Side-chain choices for a nanobody at the pocket of bacterial methionine aminopeptidase

The target is methionine aminopeptidase A from bacteria, an enzyme that removes the starting methionine from newly made proteins. The binder is a nanobody, a single antibody domain that meets its target mainly through three loops, CDR1, CDR2 and CDR3. Both chains are numbered sequentially from the first residue shown.

Target sequence: MGDTITLLSRREIEKMRQAGQLAAALLDHLAPMVQPGITTLELNDEAEKWTKAHGAISAPLGYNGFPKSICTSINEVICHGIPHRKRVLQAGDIINVDVTPIVDGYHGDCSRTFFVGTPSPVAEKLVKVTEECLRLGIEAVKPGGKIGDIGAAIQSHAEAQGFSVVRDFVGHGISKIFHTAPQIPHYGKAGKGKRLRPGMVFTIEPMINEGTWEAVLLDDGWTAITKDGKLSAQFEHTIAVTEDGVEILTLGE

Starting nanobody sequence: QVQLVESGGGLVQAGGSLRLSCAASGFIFSNYAMRWYRQAPGKEREWVAAIESDDGDTYYADSVKGRFTISRDNAKNTVYLQMNSLKPEDTAVYYCNVDVIVFKGMLRDYWGQGTQVTVSA

Computed backbone of the complex, before any changes:
């Protein structure tokens, strides 16, 4: 049985890097808009306008029926929050903004969690720990290592800080296809899972909960919220496994 | 539309063999692990076997290890379960299963309608 995980060439990784840089630039562009009083629809509409102006396409729009160009997930919303004109940011909120521009057929998938005004102490800690979880997950990526190394690093840090790791959503392979092999759980045991090889490209996108890891899917079929109503935070990068380590394709500069 | 359609079930004597097939459509078959489950009357559905997408590694429940073989043909979008040395305890409806990423990490679980396997003494 042959290997079915796509290994991208150097040239294909360069295309992925271009898409990833645009995703990072889009998040940089949106960041100053994240203030009390703005709606999530206004963030969406600006993201769509900016994406088109840069010659790109928003991957989420119309994908399996998703109705908007980005995901905007506030407080207890774990992921896939739908931008809406009545969803107004309030001081103290946290919001994940998740973007995926397609550039020349290649996807750059990236997200960040922002503070709206001054966060509570627990919100501040959760967001910082979640960003650290992403960093530690990325640092666990080595050629010849295992997929489980990623989830183990993330889970160990989150749980040591008193938080939990969402189990119902995974990172995924990405390139010209939005969602493909491999699946990247954000929990697990070191040394388990498929071997990491140069040319693999996938997302790492831990969702870390203040309370229980459990999720509830809302009736809209998209929005996932924490079962206990407590906070959730997420950060995401698209990465490539390289000959001697890892490259973050969605790194902004 | 993700669809899984099982076939190949039937009546067989103990000690006999059957080969089940599951034809898949509506997703990129070669990218996903495929699984077989079974459900005997009055019992919970139980896992039987799995085959990975990338390296083709196979996994089996202890109750079938050494007797059943899972395989896949990516060109035909089909997963198979070769069942040898069948026992009456293998009598069940057999189901094909896949978890597909439908949007930004969200997994959705899909099942076929099942195929009946009956093993007589």
């Amino acid at each position: 049985m042959g290997d079915t995980i796509t290994l991208l060439s150097r040239r294909e990784i360069e295309k992925m890097r271009q898409a990833g840089q645009l995703a990072a630039a889009l998040l940089d562009h949106l960041a100053p808009m994240v203030q009390p009083g703005i709606t999530t629809l206004e963030l969406n509409d600006e993201a769509e306008k900016w994406t088109k102006a840069h010659g790109a396409i928003s991957a989420p729009l119309g994908y399996n029926g998703f109705p908007k160009s980005i995901c905007t997930s506030i407080n207890e919303v774990i992921c896939h929050g739908i931008p809406h004109r009545k969803r107004v940011l309030q001081a103290g909120d946290i919001i994940n903004v998740d973007v995926t521009p397609i550039v020349d057929g290649y996807h750059g998938d990236c997200s960040r969690t922002f503070f709206v005004g001054t966060p509570s102490p627990v919100a501040e800690k959760l967001v910082k720990v979640t960003e650290e979880c992403l960093r530690l997950g990325i640092e666990a990526v080595k050629p010849g290592g295992k997929i489980g190394d990623i989830g183990a690093a993330i889970q160990s840090h989150a749980e040591a800080q008193g938080f939990s790791v969402v189990r119902d959503f995974v990172g995924h392979g990405i390139s010209k296809i939005f969602h493909t092999a491999p699946q990247i759980p954000h929990y697990g045991k070191a040394g388990k899972g498929k071997r990491l090889r140069p040319g693999m490209v996938f997302t790492i996108e831990p969702m870390i909960n203040e309370g229980t890891w459990e999720a509830v899917l809302l009736d809209d079929g998209w929005t996932a919220i924490t079962k206990d109503g407590k906070l959730s935070a997420q950060f995401e990068h698209t990465i490539a496994v390289t000959e001697d380590g890892v490259e973050i394709l969605t790194l902004g500069e | 539309q993700v669809q899984l359609v099982e076939s190949g079930g039937g009546l067989v004597q103990a000690g006999g063999s059957l080969r089940l097939s599951c034809a898949a459509s509506g997703f990129i078959f070669s990218n996903y692990a495929m699984r077989w489950y079974r459900q005997a009357p009055g019992k919970e559905r139980e896992w039987v076997a799995a085959i990975e997408s990338d390296d083709g590694d196979t996994y089996y429940a202890d109750s079938v290890k050494g007797r059943f073989t899972i395989s896949r043909d990516n060109a035909k979008n089909t997963v198979y379960l070769q069942m040898n040395s069948l026992k009456p305890e293998d009598t069940a409806v057999y189901y094909c299963n896949v978890d597909v990423i439908v949007f930004k990490g969200m997994l959705r679980d899909y099942w076929g309608q099942g195929t009946q396997v009956t093993v007589s003494a």

The site on the target combines a pocket with its rim. Aromatic and nonpolar residues, among them Y63, F66, F178 and W222, line much of the pocket, while D98 and D109 supply negative charge. Around it lie the target's first residues, G2 to I5, a stretch from D168 to H172, and a loop containing T180 and A181. In the starting model, CDR3 of the nanobody occupies the pocket, with F103 among the aromatic residues and K104 near the acids. CDR1 and CDR2 rest on the rim, where N31 meets T180 and D54 lies near D3 and K194. The structures here, and every statement about better or worse binding, come from computer prediction; nothing has been measured in a laboratory. Each candidate below is compared with the template, the best design so far by prediction, which at first is the starting nanobody.

The first candidate carries the mutation K to F at position 104, in CDR3. In the template, the side chain of K104 forms salt bridges with the target's D98 and D109 and a hydrogen bond with T100, and it packs against C71, H80, D98 and F178. Its backbone also hydrogen-bonds to H80 and H179. The K to F change is predicted to hurt binding, so the template keeps K104. The model does not place F104 with confidence, so its new contacts cannot be read. A likely reason is that phenylalanine has no charge with which to answer the two aspartates.

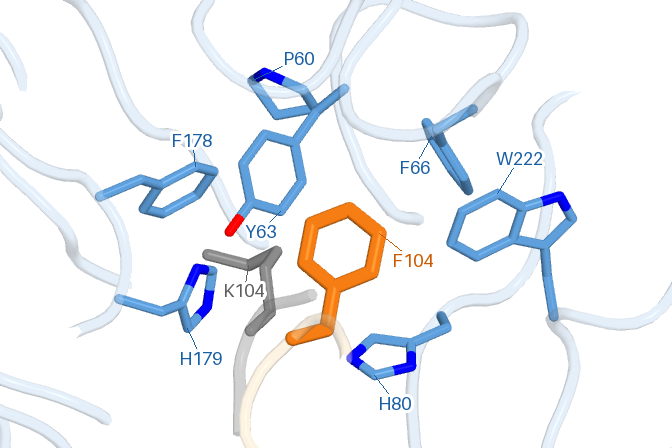
K to F at position 104, with the old side chain in gray, the new one in orange and target residues including H80, F178 and W222 in blue. The close-ups each come from a single predicted structure, whose polar contacts are dashed; the description keeps to bonds found in a majority of the models.

The next candidate changes M to W at position 106, also in CDR3. M106 packs on the target's H80, F169 and W222, a largely aromatic surface. Entry M to W at position 106, predicted effect: favorable for binding. W106 is carried into the template. It keeps all three neighbors and adds L217, while the backbone of F103 gains a hydrogen bond to H80. The broad aromatic ring of tryptophan probably covers this surface more fully than the slimmer methionine does.

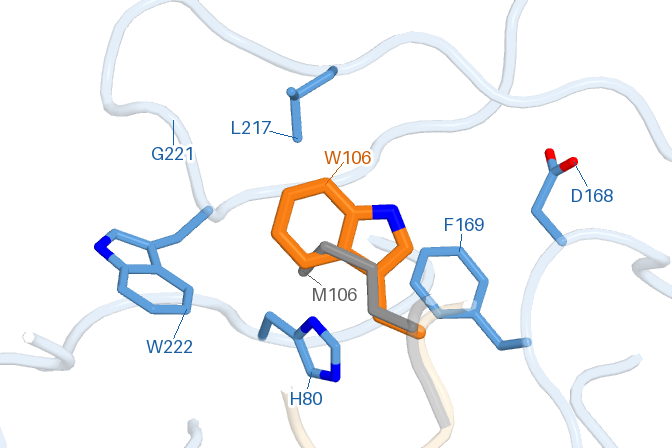
M to W at position 106, shown with target residues H80, F169, L217 and W222.

Attention now moves to CDR1, where the mutation is N to D at position 31. N31 makes a hydrogen bond with T180 on the rim of the target. In the presence of D31, binding to the target appears enhanced in the prediction, and the template now carries D31 together with W106. The aspartate keeps the bond to T180, packs on T180 and A181, and adds a side-chain hydrogen bond to the backbone of A181. Elsewhere, D54 loses its packing on I5. Since asparagine and aspartate are nearly the same size, the negative charge is the likely source of the gain, perhaps by strengthening these polar contacts.

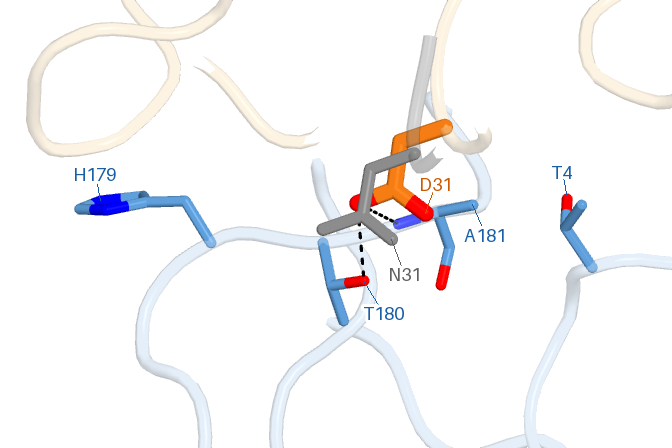
N to D at position 31, shown with target residues T4, H179, T180 and A181.

The neighboring residue is tested next, with Y to L at position 32. In the template, Y32 sits at the edge of the interface and makes only slight contact with the target's Q183. Here is the takeaway for Y to L at position 32: predicted binding deteriorates, and Y32 stays. L32 touches Q183 just as lightly as the tyrosine did, so the contacts do not explain the loss.

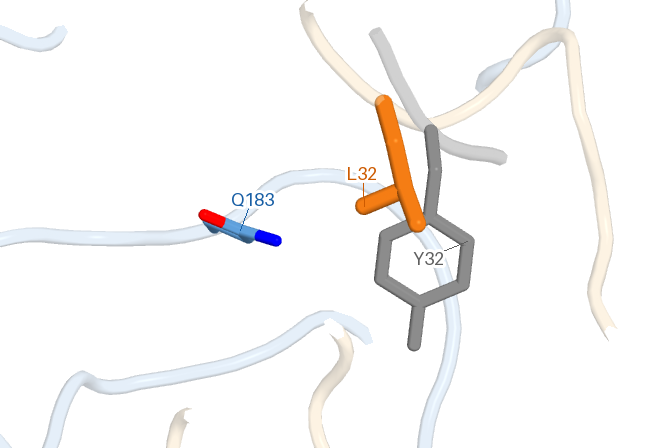
Y to L at position 32, shown with target residue Q183.

The following candidate returns to CDR3 with G to N at position 105, between K104 and W106. G105 has no side chain beyond a hydrogen atom; its contribution is a hydrogen bond between its backbone and that of the target's V170. In the G to N variant, the predicted bond with the target is much weaker than in the template, which therefore retains glycine. No reliable position emerges for N105, so the model cannot show what the asparagine touches. The added bulk may be hard to fit where the chain runs so close to the target.

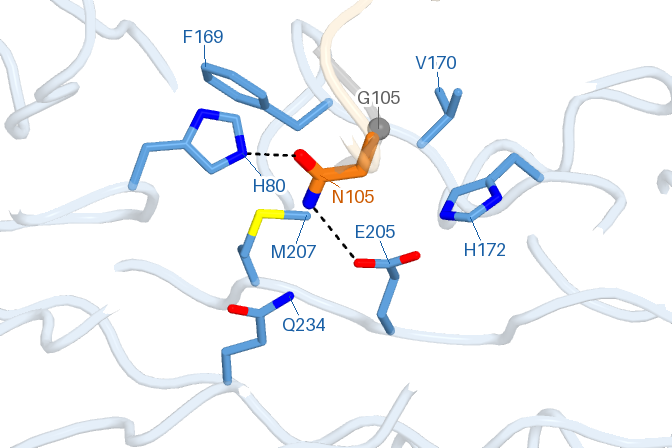
G to N at position 105, shown with target residues including F169, V170 and H172.

Position 107, a little further along CDR3, receives L to Q. L107 packs on V170, and its backbone pairs with the backbone of D168 through a hydrogen bond. Applied to this binder, L to Q at position 107 is predicted to be detrimental to binding the target, and the template is unchanged. Q107 keeps both listed contacts, so the loss does not come from a missing neighbor. One plausible reason is that a polar amide suits the nonpolar V170 less well than leucine does.

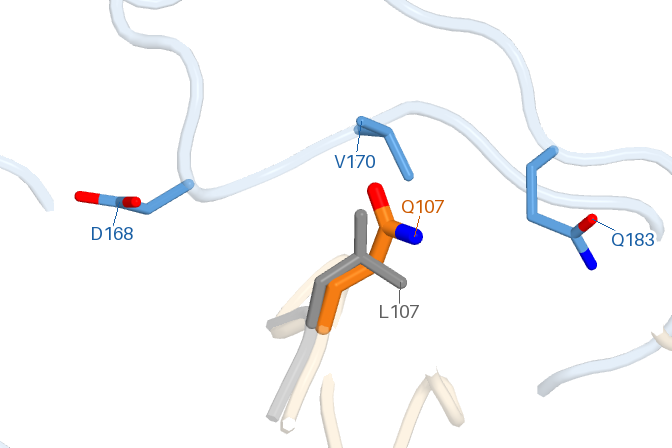
L to Q at position 107, shown with target residues D168, V170 and Q183.

Back in CDR1, D to E at position 31 keeps the negative charge but lengthens the side chain by one carbon. The template's D31 hydrogen-bonds with T180 and with the backbone of A181, and packs on both residues. The D to E change is predicted to hurt binding badly, and D31 remains. E31 still bonds to T180 and packs on it, but both contacts with A181 disappear, as does the backbone hydrogen bond from S30 to T4. The extra length probably spoils the fit that the shorter acid achieves.

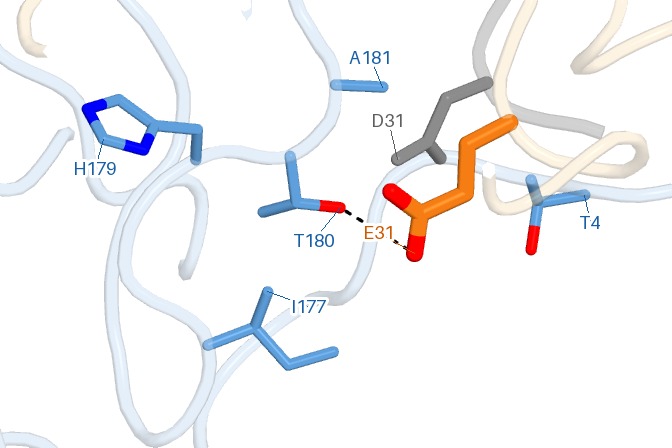
D to E at position 31, shown with target residues T4, I177, H179, T180 and A181.

Another candidate places D at position 105 in place of G. As before, the glycine's role is the backbone hydrogen bond with V170. Entry G to D at position 105, predicted effect: strongly unfavorable for binding. Glycine stays in the template. D105 has no dependable placement in the model. Aspartate is about as large as asparagine, so bulk may again be the problem, although a cost from its charge cannot be excluded.

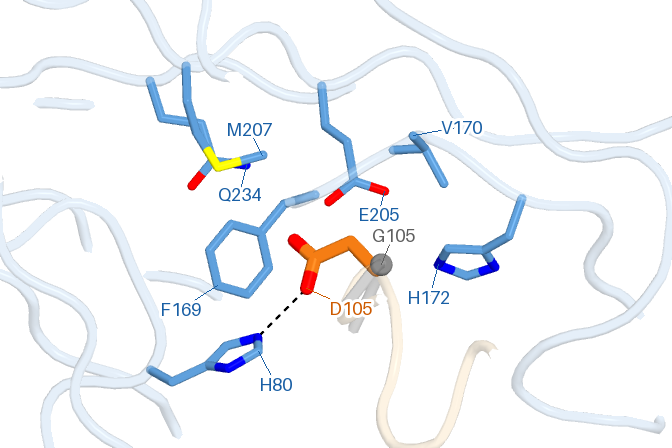
G to D at position 105, shown with target residues including H80, F169, V170 and H172.

Position 107 is now changed from L to R, which brings both length and positive charge. The leucine it replaces packs on V170 and shares a backbone hydrogen bond with D168. In the presence of R107, predicted binding to the target appears greatly diminished, and L107 is kept. Yet the arginine retains those contacts and adds more: packing on Q183, a hydrogen bond with Y187 and another to the backbone of R167. The added contacts therefore do not account for the result. As with glutamine, giving up a nonpolar side chain beside V170 may carry a cost that new polar contacts do not repay.

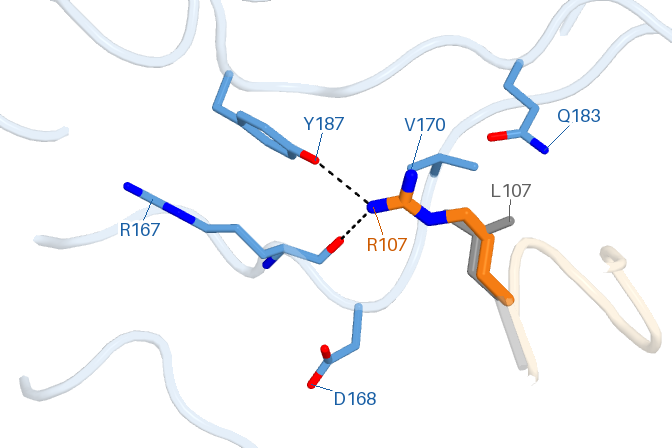
L to R at position 107, shown with target residues R167, D168, V170, Q183 and Y187.

The next mutation, G to L at position 105, tests a nonpolar side chain beside the same backbone bond to V170. Here is the takeaway for G to L at position 105: predicted binding deteriorates sharply, and the template holds on to G105. L105 is not placed with confidence either. Because leucine is neither polar nor charged, the result is consistent with bulk itself being unwelcome here.

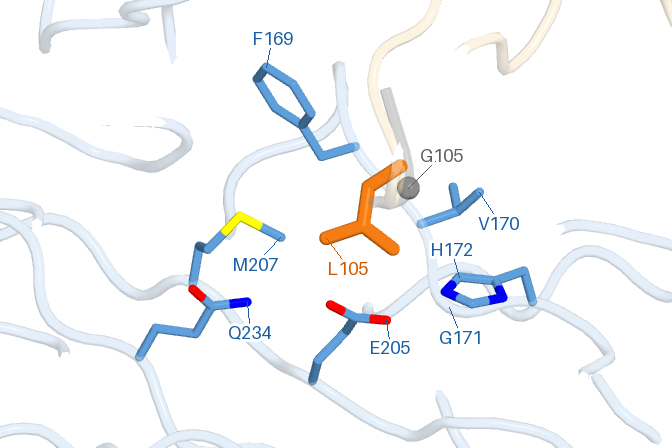
G to L at position 105, shown with target residues including F169, V170, G171 and H172.

K to F at position 104 is then tried again, this time in the template that carries D31 and W106. K104 still forms its salt bridges with D98 and D109, its hydrogen bond with T100 and its backbone bonds to H80 and H179, and it packs on H80, D98 and F178. In the K to F variant, the predicted bond with the target is far weaker than in the template, so the lysine stays. F104 again lacks a trustworthy position. The loss of a positive charge facing two acids remains the simplest explanation.

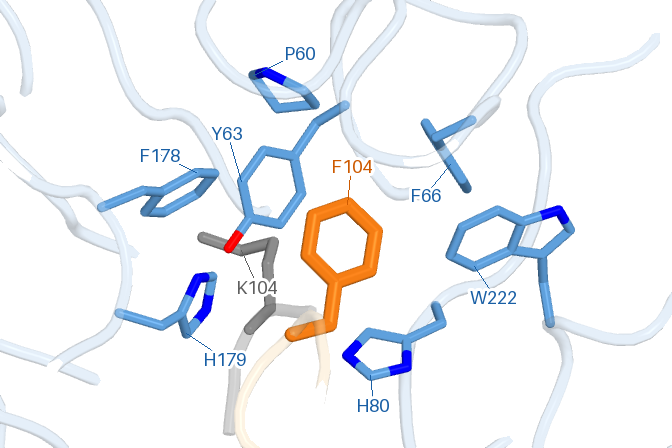
K to F at position 104 in the template with D31 and W106, shown with target residues including Y63, H80, F178 and W222.

At position 31, D to Y replaces a small acid with a large aromatic residue. The aspartate's hydrogen bonds with T180 and the backbone of A181, and its packing on both, are the contacts at stake. Applied to this binder, D to Y at position 31 is predicted to be severely detrimental to binding the target, and D31 is retained. Y31 packs on T180 alone and makes neither hydrogen bond. Nearby, I28 no longer packs on I177 and S30 loses its backbone bond to T4, while K104 gains packing on C71. Tyrosine is probably too large, and lacks the charge, to replace the compact acid.

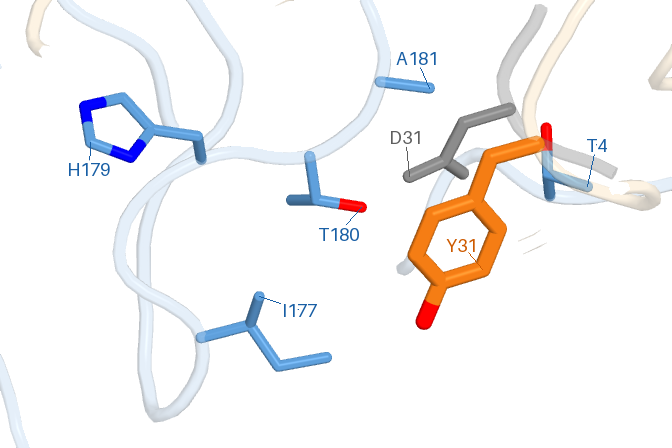
D to Y at position 31, shown with target residues T4, I177, H179, T180 and A181.

In CDR2, the mutation is D to H at position 54. In the current template, D54 packs on the target's D3, which places two negative charges close together. The D to H change is predicted to help binding, and H54 joins D31 and W106 in the template. H54 packs on D3, T4 and I5, and its side chain hydrogen-bonds to the backbone of T4. K104 also gains packing on C71, while S30 loses its backbone bond to T4. The likely benefit is the removal of a like charge beside D3 by a side chain that can still form a polar contact.

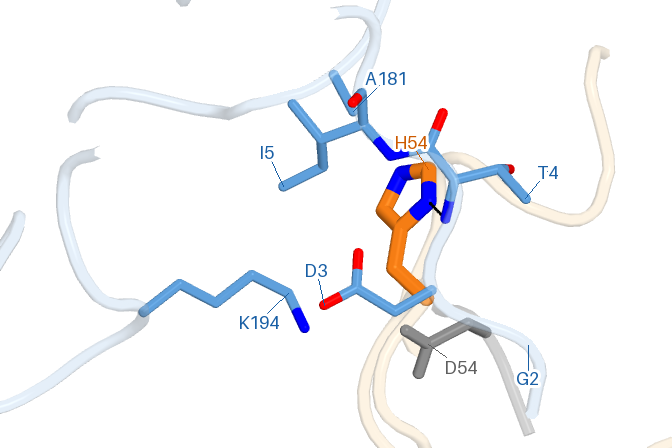
D to H at position 54, shown with target residues G2, D3, T4, I5, A181 and K194.

The same position then takes H to V. H54 supplies the packing on D3, T4 and I5 and the hydrogen bond to the backbone of T4. Entry H to V at position 54, predicted effect: strongly unfavorable for binding. The template keeps H54. V54 packs on I5 and K194 but loses D3, T4 and the hydrogen bond. Valine also avoids a negative charge beside D3, so that relief alone does not seem to be enough; the lost polar contact is a likely part of the cost.

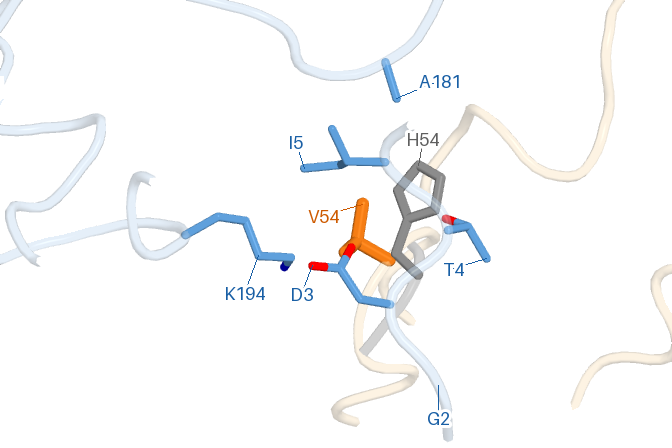
H to V at position 54, shown with target residues G2, D3, T4, I5, A181 and K194.

Position 105 comes up again with G to H, where the glycine's backbone still bonds to that of V170. In the presence of H105, predicted binding to the target appears greatly diminished, and the glycine is kept. The model offers no clear placement for H105. Its ring adds considerable bulk, which probably fits no better here than the other side chains did.

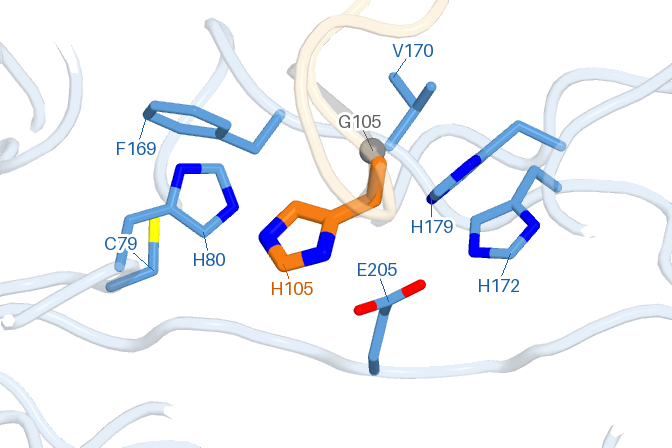
G to H at position 105, shown with target residues including H80, F169, V170, H172 and H179.

With the trials complete, the best design by prediction is the template carrying D31, H54 and W106. It is predicted to bind far better than the starting nanobody, though the model is only moderately confident of its interface, and whether it binds in reality is unknown.

Final nanobody sequence: QVQLVESGGGLVQAGGSLRLSCAASGFIFSDYAMRWYRQAPGKEREWVAAIESHDGDTYYADSVKGRFTISRDNAKNTVYLQMNSLKPEDTAVYYCNVDVIVFKGWLRDYWGQGTQVTVSA

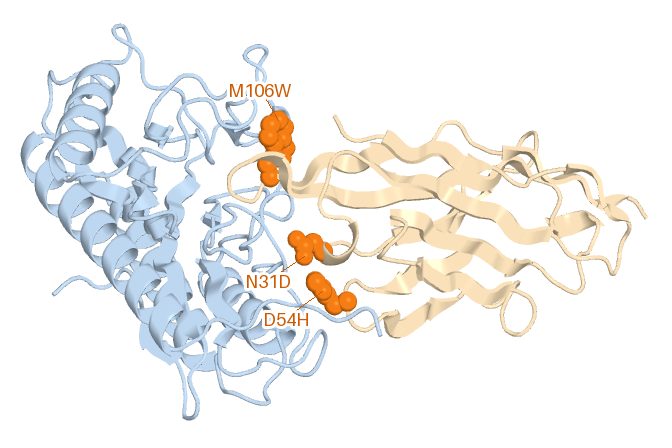
The whole final complex, with the target in pale blue, the nanobody in pale orange and the side chains that differ from the start as orange spheres.

What the predictions favor for this target is a CDR3 that fills the pocket and smaller, well-matched polar contacts on the rim. At position 104, they favor a positively charged lysine facing D98 and D109; phenylalanine fares worse in both templates tried. At position 106, they favor the broad aromatic side chain of tryptophan over methionine against H80, F169, L217 and W222. Position 105 is best left as glycine, since asparagine, aspartate, leucine and histidine are all predicted to be strongly harmful. At position 107, a nonpolar leucine beside V170 is preferred to glutamine or arginine, and the arginine result warns that more contacts need not mean better predicted binding.

On the rim, position 31 favors a short acid that reaches both T180 and A181; a longer acid or a bulky aromatic residue is best avoided. At position 54, near D3, a side chain without negative charge that can also hydrogen-bond to the backbone of T4 looks best, as histidine does and valine does not. Y32 is worth keeping, though the contacts do not say why. F103, which sits among P60, Y63, F66, C71, H80 and W222, appears to be a major part of the interface, but no mutation tests it, so its importance remains an inference from the model.